Researcher: The target is a lipoprotein, or one domain of it: MFQRKPVLAALVAIAALAGCRGEGELVVDQGVGITSVLSSCPAVGIPDYTGDVTLFSGGGKTAADLDVTAAMTNLRATCDDSGDKVYTTATFDVVARRADARGSRTVTIPYFVTVVRAGSAVVSKRVGEITLDFAEGEERASASGQAASYVDRAASSLPQDIRERITRRRRPGDPEAALDPLADPEVKAAIARTRFEMLIGFQLSEDQLAYNATR

The starting minibinder is: MRLPIDLDDDEDARLVLFIYDEDGDRFIAAGRLTRDGDRFRLTFEFDDEEFEVEVRAPDGFDADALDELRRAVEDELRRHGRRNPVVILIPVPR

Folding the sequences together gives this model.
Amino acid sequence: MFQRKPVLAALVAIAALAGCRGEGELVVDQGVGITSVLSSCPAVGIPDYTGDVTLFSGGGKTAADLDVTAAMTNLRATCDDSGDKVYTTATFDVVARRADARGSRTVTIPYFVTVVRAGSAVVSKRVGEITLDFAEGEERASASGQAASYVDRAASSLPQDIRERITRRRRPGDPEAALDPLADPEVKAAIARTRFEMLIGFQLSEDQLAYNATR
Amino acid sequence: MRLPIDLDDDEDARLVLFIYDEDGDRFIAAGRLTRDGDRFRLTFEFDDEEFEVEVRAPDGFDADALDELRRAVEDELRRHGRRNPVVILIPVPR
């Protein structure tokens, strides 16, 4: 029962802040997310260190060698799970800066889109390109990228008996009323094998990724 | 860096494996990290084969354990014919 709620504004803000990770993933909370567990939609995210890239001029990695930096931002996704295929699209922005604004310049940066099942099975991978056009005298450039996937709804959906165990109404006195259905090993295994993720990031060279991970 | 990773015995964490060979070719794999006591086991699929490596981390899964796991993955890939693999392990946020 909803009464009066200045508190409602705070709850809406929390939901909005979680949007870039997609509805099907609870990134900041290890608690049980019944809605995310029941969703057929892949979780969409950027693996750590892959949302940034630094390009150096010449062979060094000092501040004087810095050429271009770019960041992947504003990741947002939609998911249509109404049919036999679950169709997910993701859009992101790339913003970049260069150290030397002289001359017009085009910079191309590759990015990956990898769909993973059950945390370890790569279902598909693609490489796209972000083209950044720096106009004469401009330090900044921006572009947008996109990704899409189709996943069989059957492969991303919990079996009906498992789904019923998770959603089963519990009443006082029910022998199973104290049991957490998501703690059941059979339920956990079913969740794990039906979980899909769409991972997006810059396709970094070894040196570029090492730079991000150690700086 | 989102370390240490805190896992119960019946939980998993996800890692992305960035694998580079001596020619600079770039490969991506995904791995699932599970815990049994002070042992942490990573299972991943690469080149249509399934691999498994394990490290001990009695003080929890910290940066030293992650580096040990990285080296174990490199050793395992080497045992399966990869020349001078370089592996970087990246946790995937939940």

Where do they meet?

Modeller: The binder's strands cover target Pro47, Tyr49, Phe112 and Leu209, while its charged residues pair with target Asp48, Arg195 and Glu197. All structures and binding changes here are computed predictions, not observations.

Researcher: The first step changes binder Arg26 to Gln. This strand arginine hydrogen-bonds to the backbone of target Gln203 and lies against Leu204 and Ser205. Does the change strengthen or weaken the complex?

Modeller: It strengthens it greatly in the prediction, and becomes the baseline. The binder shifts, and Gln26 hydrogen-bonds to target Lys125 and the Leu204 backbone. Binder Ile28 and Ile88 gain contacts too, so the shorter, neutral side chain may allow better seating near the lysine.

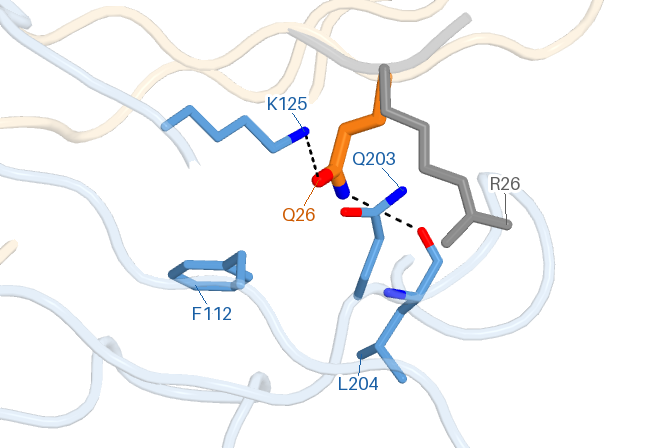
Arg26 (gray) to Gln (orange), with the old binder overlaid on the new pose and target Phe112, Lys125, Gln203 and Leu204 in blue. Each close-up shows one of several predicted models, with close polar atoms joined by dashes; the text counts only contacts that most of the models share.

Researcher: Binder Ile90, on another strand, rests against target Asp48 and Tyr49. Is it correct to say that Ile90 to Ala outperforms the baseline?

Modeller: Yes, it is predicted to, and it is kept. Ala90 still touches target Tyr49, and the binder moves so that its Pro91 makes a backbone hydrogen bond with target Asp48. Less bulk probably lets the backbones approach.

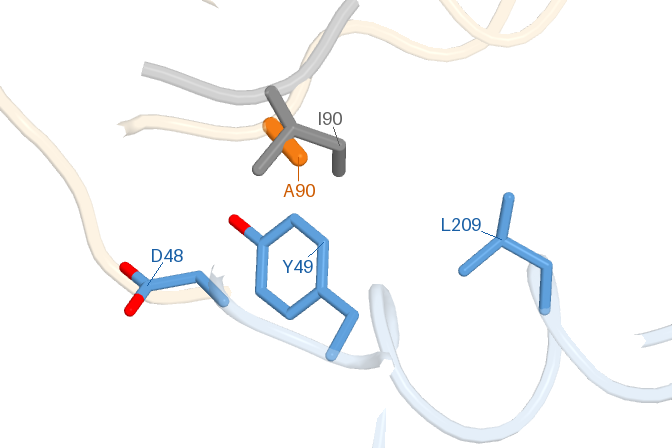
Ile90 to Ala, with target Asp48, Tyr49 and Leu209.

Researcher: Binder Arg2, in a loop, forms a salt bridge with target Asp48. Good or bad for binding: Arg2 to Pro?

Modeller: Neither, as modelled, so the baseline stays. The bridge goes, while a shift adds a backbone bond between binder Gly31 and target Gly119. The bridge seems dispensable.

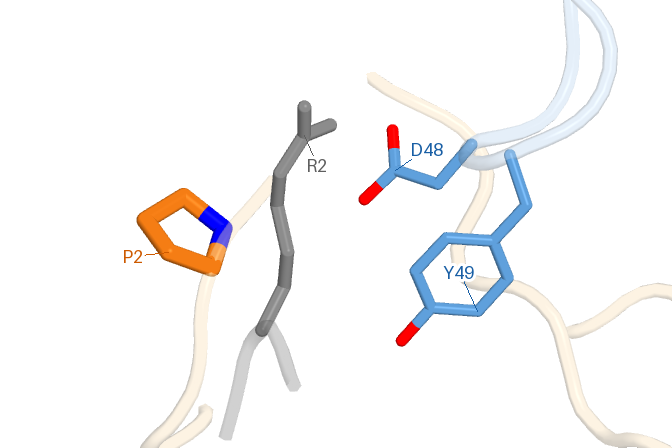
Arg2 to Pro, with target Asp48 and Tyr49.

Researcher: Binder loop residue Pro93 grazes target Ile46 and Asp48. Is Pro93 to Thr expected to enhance or reduce affinity?

Modeller: It is expected to do neither, and is not kept. Threonine makes no lasting contact, and there was probably little to lose.

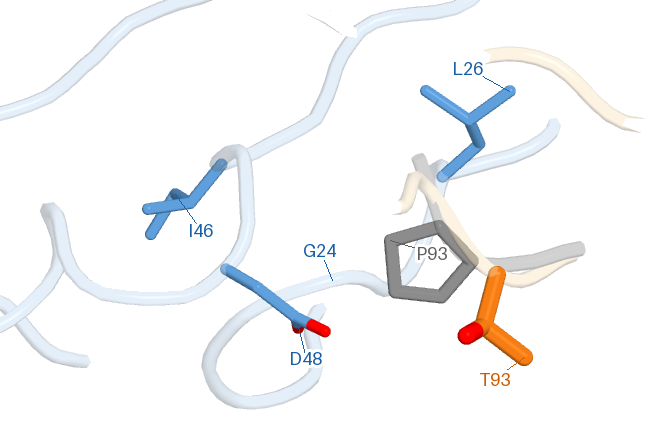
Pro93 to Thr, with target Gly24, Leu26, Ile46 and Asp48.

Researcher: Binder strand residue Arg14 forms a salt bridge with target Glu197. If we change Arg14 to Ala, do we lose affinity?

Modeller: No, predicted affinity holds, and the baseline stands. Alanine hardly reaches target Glu197. The bridge may be worth little, since pairing charges costs them favorable contact with water.

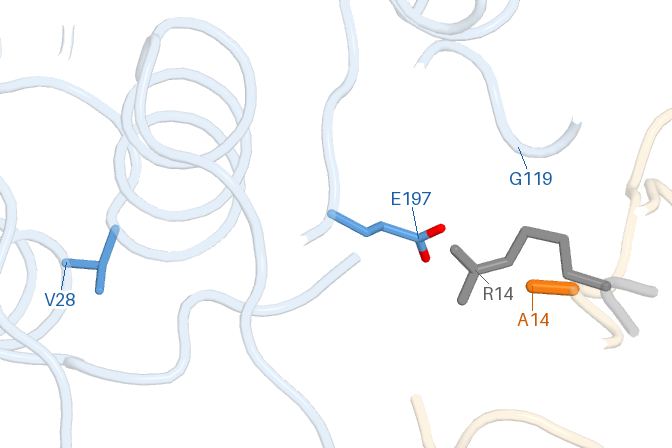
Arg14 to Ala, with target Val28, Gly119 and Glu197.

Researcher: On the binder's strands, Ile28 lies against target Phe112 and Lys125, and Leu89 brushes target Tyr49. My colleague thinks Ile28 to Leu with Leu89 to Ile binds more poorly than the baseline. Is that true?

Modeller: No, computed binding is comparable, and neither is adopted. Leu28 meets target Phe112 and Thr114, Ile89 remains marginal, and binder Gln26 gains a hydrogen bond to target Gln203. These similar side chains probably do similar work.

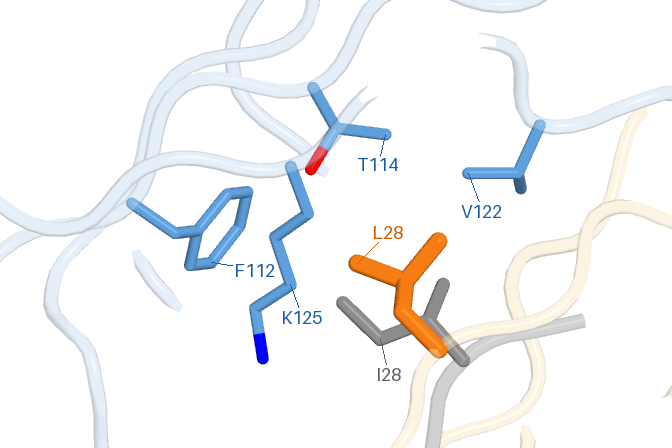
Ile28 to Leu, with target Phe112, Thr114, Val122 and Lys125.

Researcher: Binder Phe18, on the first strand, sits among target Thr50, Phe112 and Leu209. Does Phe18 to Trp strengthen or weaken the complex?

Modeller: It weakens it severely in the prediction, so Phe18 stays. The variant cannot be placed reliably, leaving no contacts to interpret. The larger ring may simply not fit.

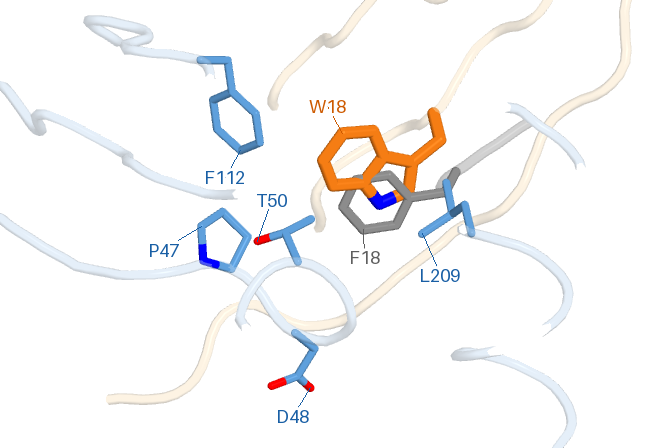
Phe18 to Trp, with target Pro47, Asp48, Thr50, Phe112 and Leu209.

Researcher: Back to binder Arg2 and its bridge to target Asp48. Is it correct that Arg2 to Gln outperforms the baseline?

Modeller: No, predicted performance is on par, and the baseline is unchanged. Glutamine has no stable contact, which again suggests that this bridge adds little.

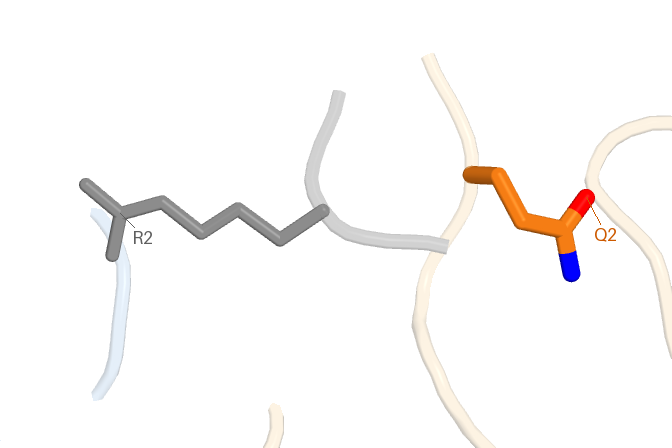
Arg2 to Gln, with the old binder overlaid on the new pose and no target residue near enough to draw.

Researcher: Binder Ile28 touches target Phe112 and Lys125, and binder strand residue Ile88 touches target Leu209 and Ala210. Good or bad for binding: Ile28 to Gln with Ile88 to Val?

Modeller: Neither, by prediction, so both isoleucines stay. In a shifted pose, Gln28 keeps both neighbors and hydrogen-bonds to target Thr114, while Val88 meets target Tyr49 and Leu209. New polar contacts may offset lost hydrophobic surface.

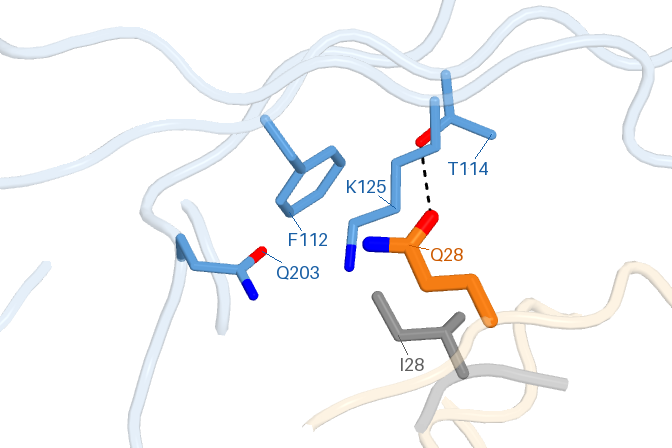
Ile28 to Gln, with target Phe112, Thr114, Lys125 and Gln203.

Researcher: At that same spot beside target Phe112 and Lys125, is binder Ile28 to Glu expected to enhance or reduce affinity?

Modeller: It is expected to reduce it, and is dropped. Glu28 gains a salt bridge with target Lys125 and a hydrogen bond to Thr114, but leaves Phe112. Binder Gln26 also loses its backbone bond to that lysine. The charge pair apparently cannot repay these losses.

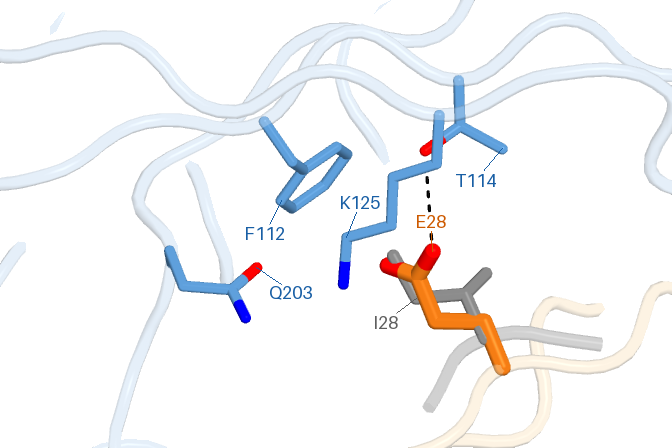
Ile28 to Glu, with target Phe112, Thr114, Lys125 and Gln203.

Researcher: Binder Phe18 contacts target Thr50, Phe112 and Leu209, and binder strand residue Arg32 bonds to the backbone of target Ala118. If we change Phe18 to Val and Arg32 to Pro, do we lose affinity?

Modeller: Yes, predicted affinity falls, and neither is kept. Val18 reaches only target Leu209, and Pro32 just skims target Gly119 and Ser120. Valine probably underfills the site, though the proline may share the blame.

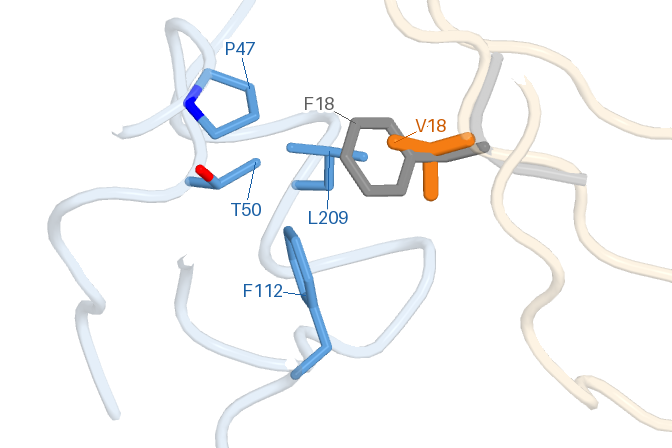
Phe18 to Val, with target Pro47, Thr50, Phe112 and Leu209.

Researcher: The binder's own Asp48, in a loop, has no lasting target contact, and its Ala90 touches target Tyr49. My colleague expects Asp48 to Thr with Ala90 to Leu to bind more poorly. What is your opinion?

Modeller: The prediction agrees, by a large margin, so the baseline holds. Leu90 touches target Tyr49 and Leu209, but binder Pro91 loses its backbone bond to target Asp48. Bulk at 90 again seems to hold the backbones apart, although the two changes are not separated.

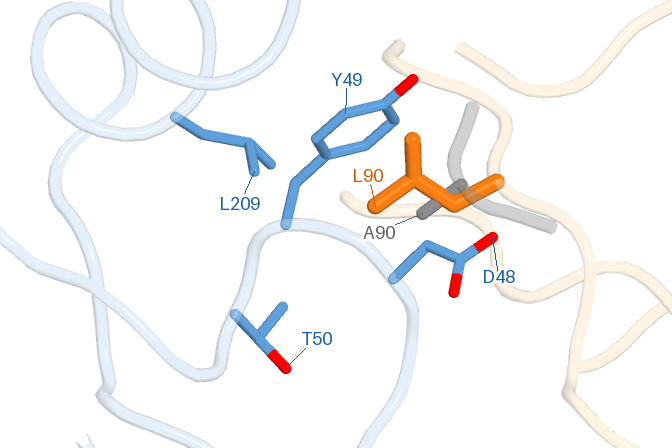
Ala90 to Leu, with target Asp48, Tyr49, Thr50 and Leu209.

Researcher: Binder Leu89 grazes target Tyr49, and binder Pro93 grazes target Ile46 and Asp48. Is it correct that Leu89 to Phe with Pro93 to Arg outperforms the baseline?

Modeller: Yes, in predicted binding, and both carry forward. Phe89 only brushes target Tyr49, and Arg93 only brushes target Asp48, so these contacts do not explain the gain.

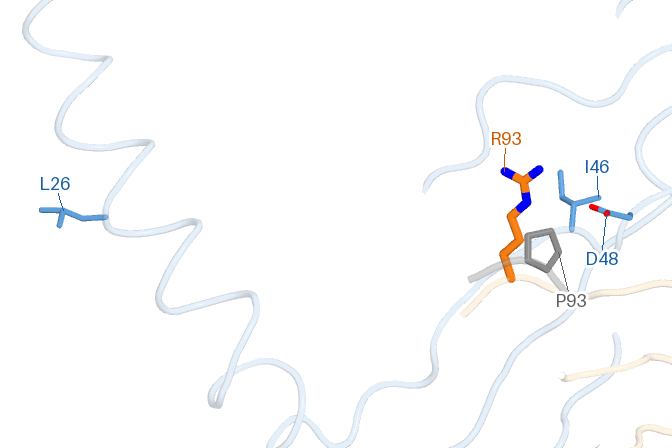
Pro93 to Arg, with target Leu26, Ile46 and Asp48.

Researcher: His80, in the binder's helix, has no regular target partner, while its strand residue Val86 lies against target Glu206. Good or bad for binding: His80 to Arg with Val86 to Lys?

Modeller: Neither, as computed, so both are left out. Arg80 finds no partner either. Lys86 rests on target Glu206 without a salt bridge, which may be why its charge brings no benefit.

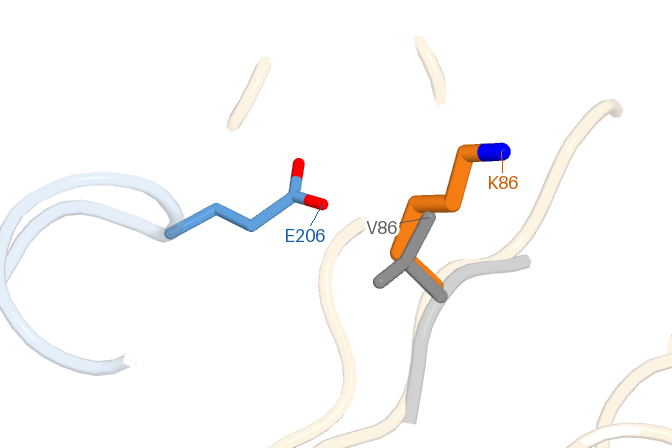
Val86 to Lys, with target Glu206.

Researcher: Binder Phe18 and Ile28 share target Phe112, the first also touching target Thr50 and Leu209, the second Lys125. Is Phe18 to Tyr with Ile28 to Thr expected to enhance or reduce affinity?

Modeller: The pair is expected to reduce it, and is set aside. The pose moves. Tyr18 bonds to the backbone of target Asp48 but leaves Phe112, and Thr28 bonds to target Thr114 but leaves Lys125. Trading packing for hydrogen bonds seems unfavorable here, though either change could be responsible.

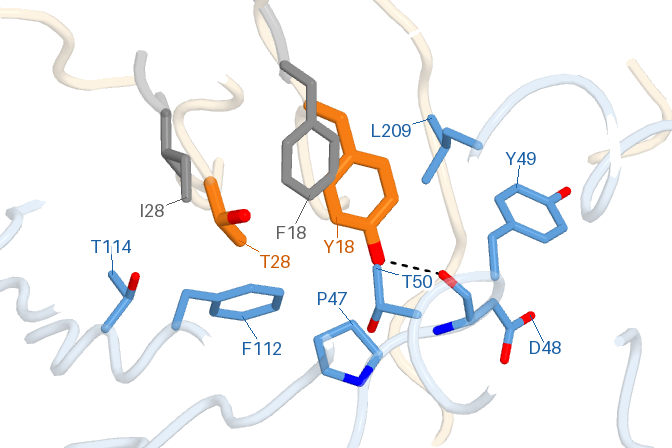
Phe18 to Tyr and Ile28 to Thr, with target residues including Asp48, Thr50, Phe112, Thr114 and Leu209.

Researcher: Binder Arg14 touches target Gly119 and pairs with Glu197. Binder Pro91 lies against target Asp48 and Tyr49, with its backbone bond to the former. Is my colleague right that Arg14 to Leu with Pro91 to Arg binds more poorly?

Modeller: No, it is predicted to bind more strongly, and both are kept. Leu14 lies against target Gly119 and Glu197, and Arg91 adds a second hydrogen bond to target Asp48, plausibly using the backbone NH that proline lacks. Binder Asp10, Asp12 and Gly31 also engage target Lys188, Arg195 and Gly119, respectively. Neither change can be credited alone.

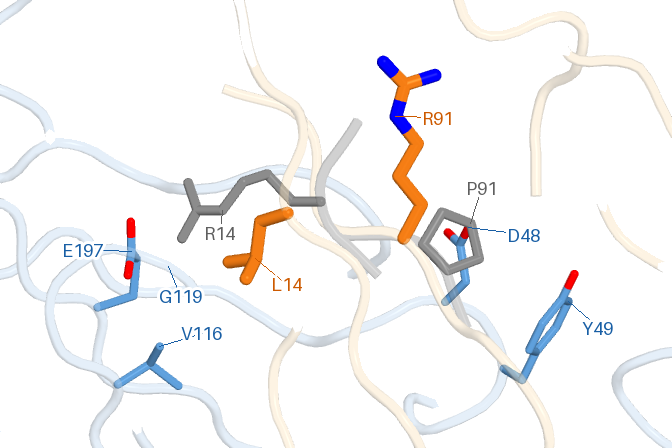
Pro91 to Arg and Arg14 to Leu, with target Asp48, Tyr49, Val116, Gly119 and Glu197.

Researcher: Which design is best overall?

Modeller: That one, with a confidently modelled interface and predicted binding far better than the start. It carries Leu14, Gln26, Phe89, Ala90, Arg91 and Arg93: MRLPIDLDDDEDALLVLFIYDEDGDQFIAAGRLTRDGDRFRLTFEFDDEEFEVEVRAPDGFDADALDELRRAVEDELRRHGRRNPVVIFARVRR

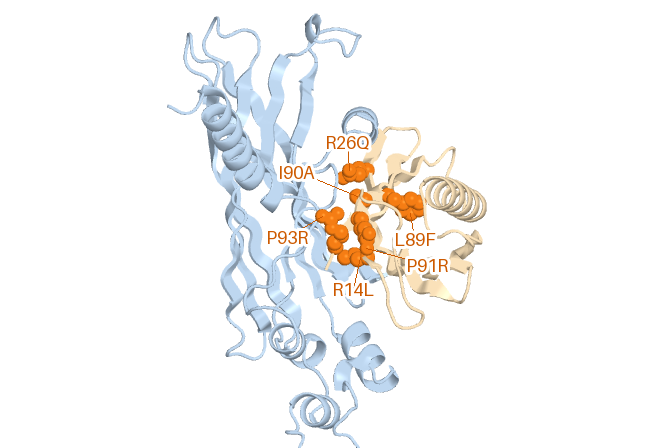
The whole final complex, with the target pale blue, the binder pale orange and side chains that differ from the start as orange spheres.

Researcher: What does this target want from a binder?

Modeller: The predictions favor a hydrophobic center: binder Phe18 against target Thr50, Phe112 and Leu209, supported by binder Tyr20, Ile88 and an uncharged residue such as isoleucine at 28. Around it, they favor hydrogen bonds involving backbone, with glutamine at binder position 26 linking target Lys125 and Leu204, and a small residue at 90 letting position 91 reach target Asp48. Binder Leu14 with Arg91, and Phe89 with Arg93, are supported only as pairs.

The salt bridges from binder positions 2 and 14 appear optional. The predictions argue against tryptophan at 18, glutamate at 28 and bulk at 90, and, less certainly because other changes accompany them, against valine or tyrosine at 18.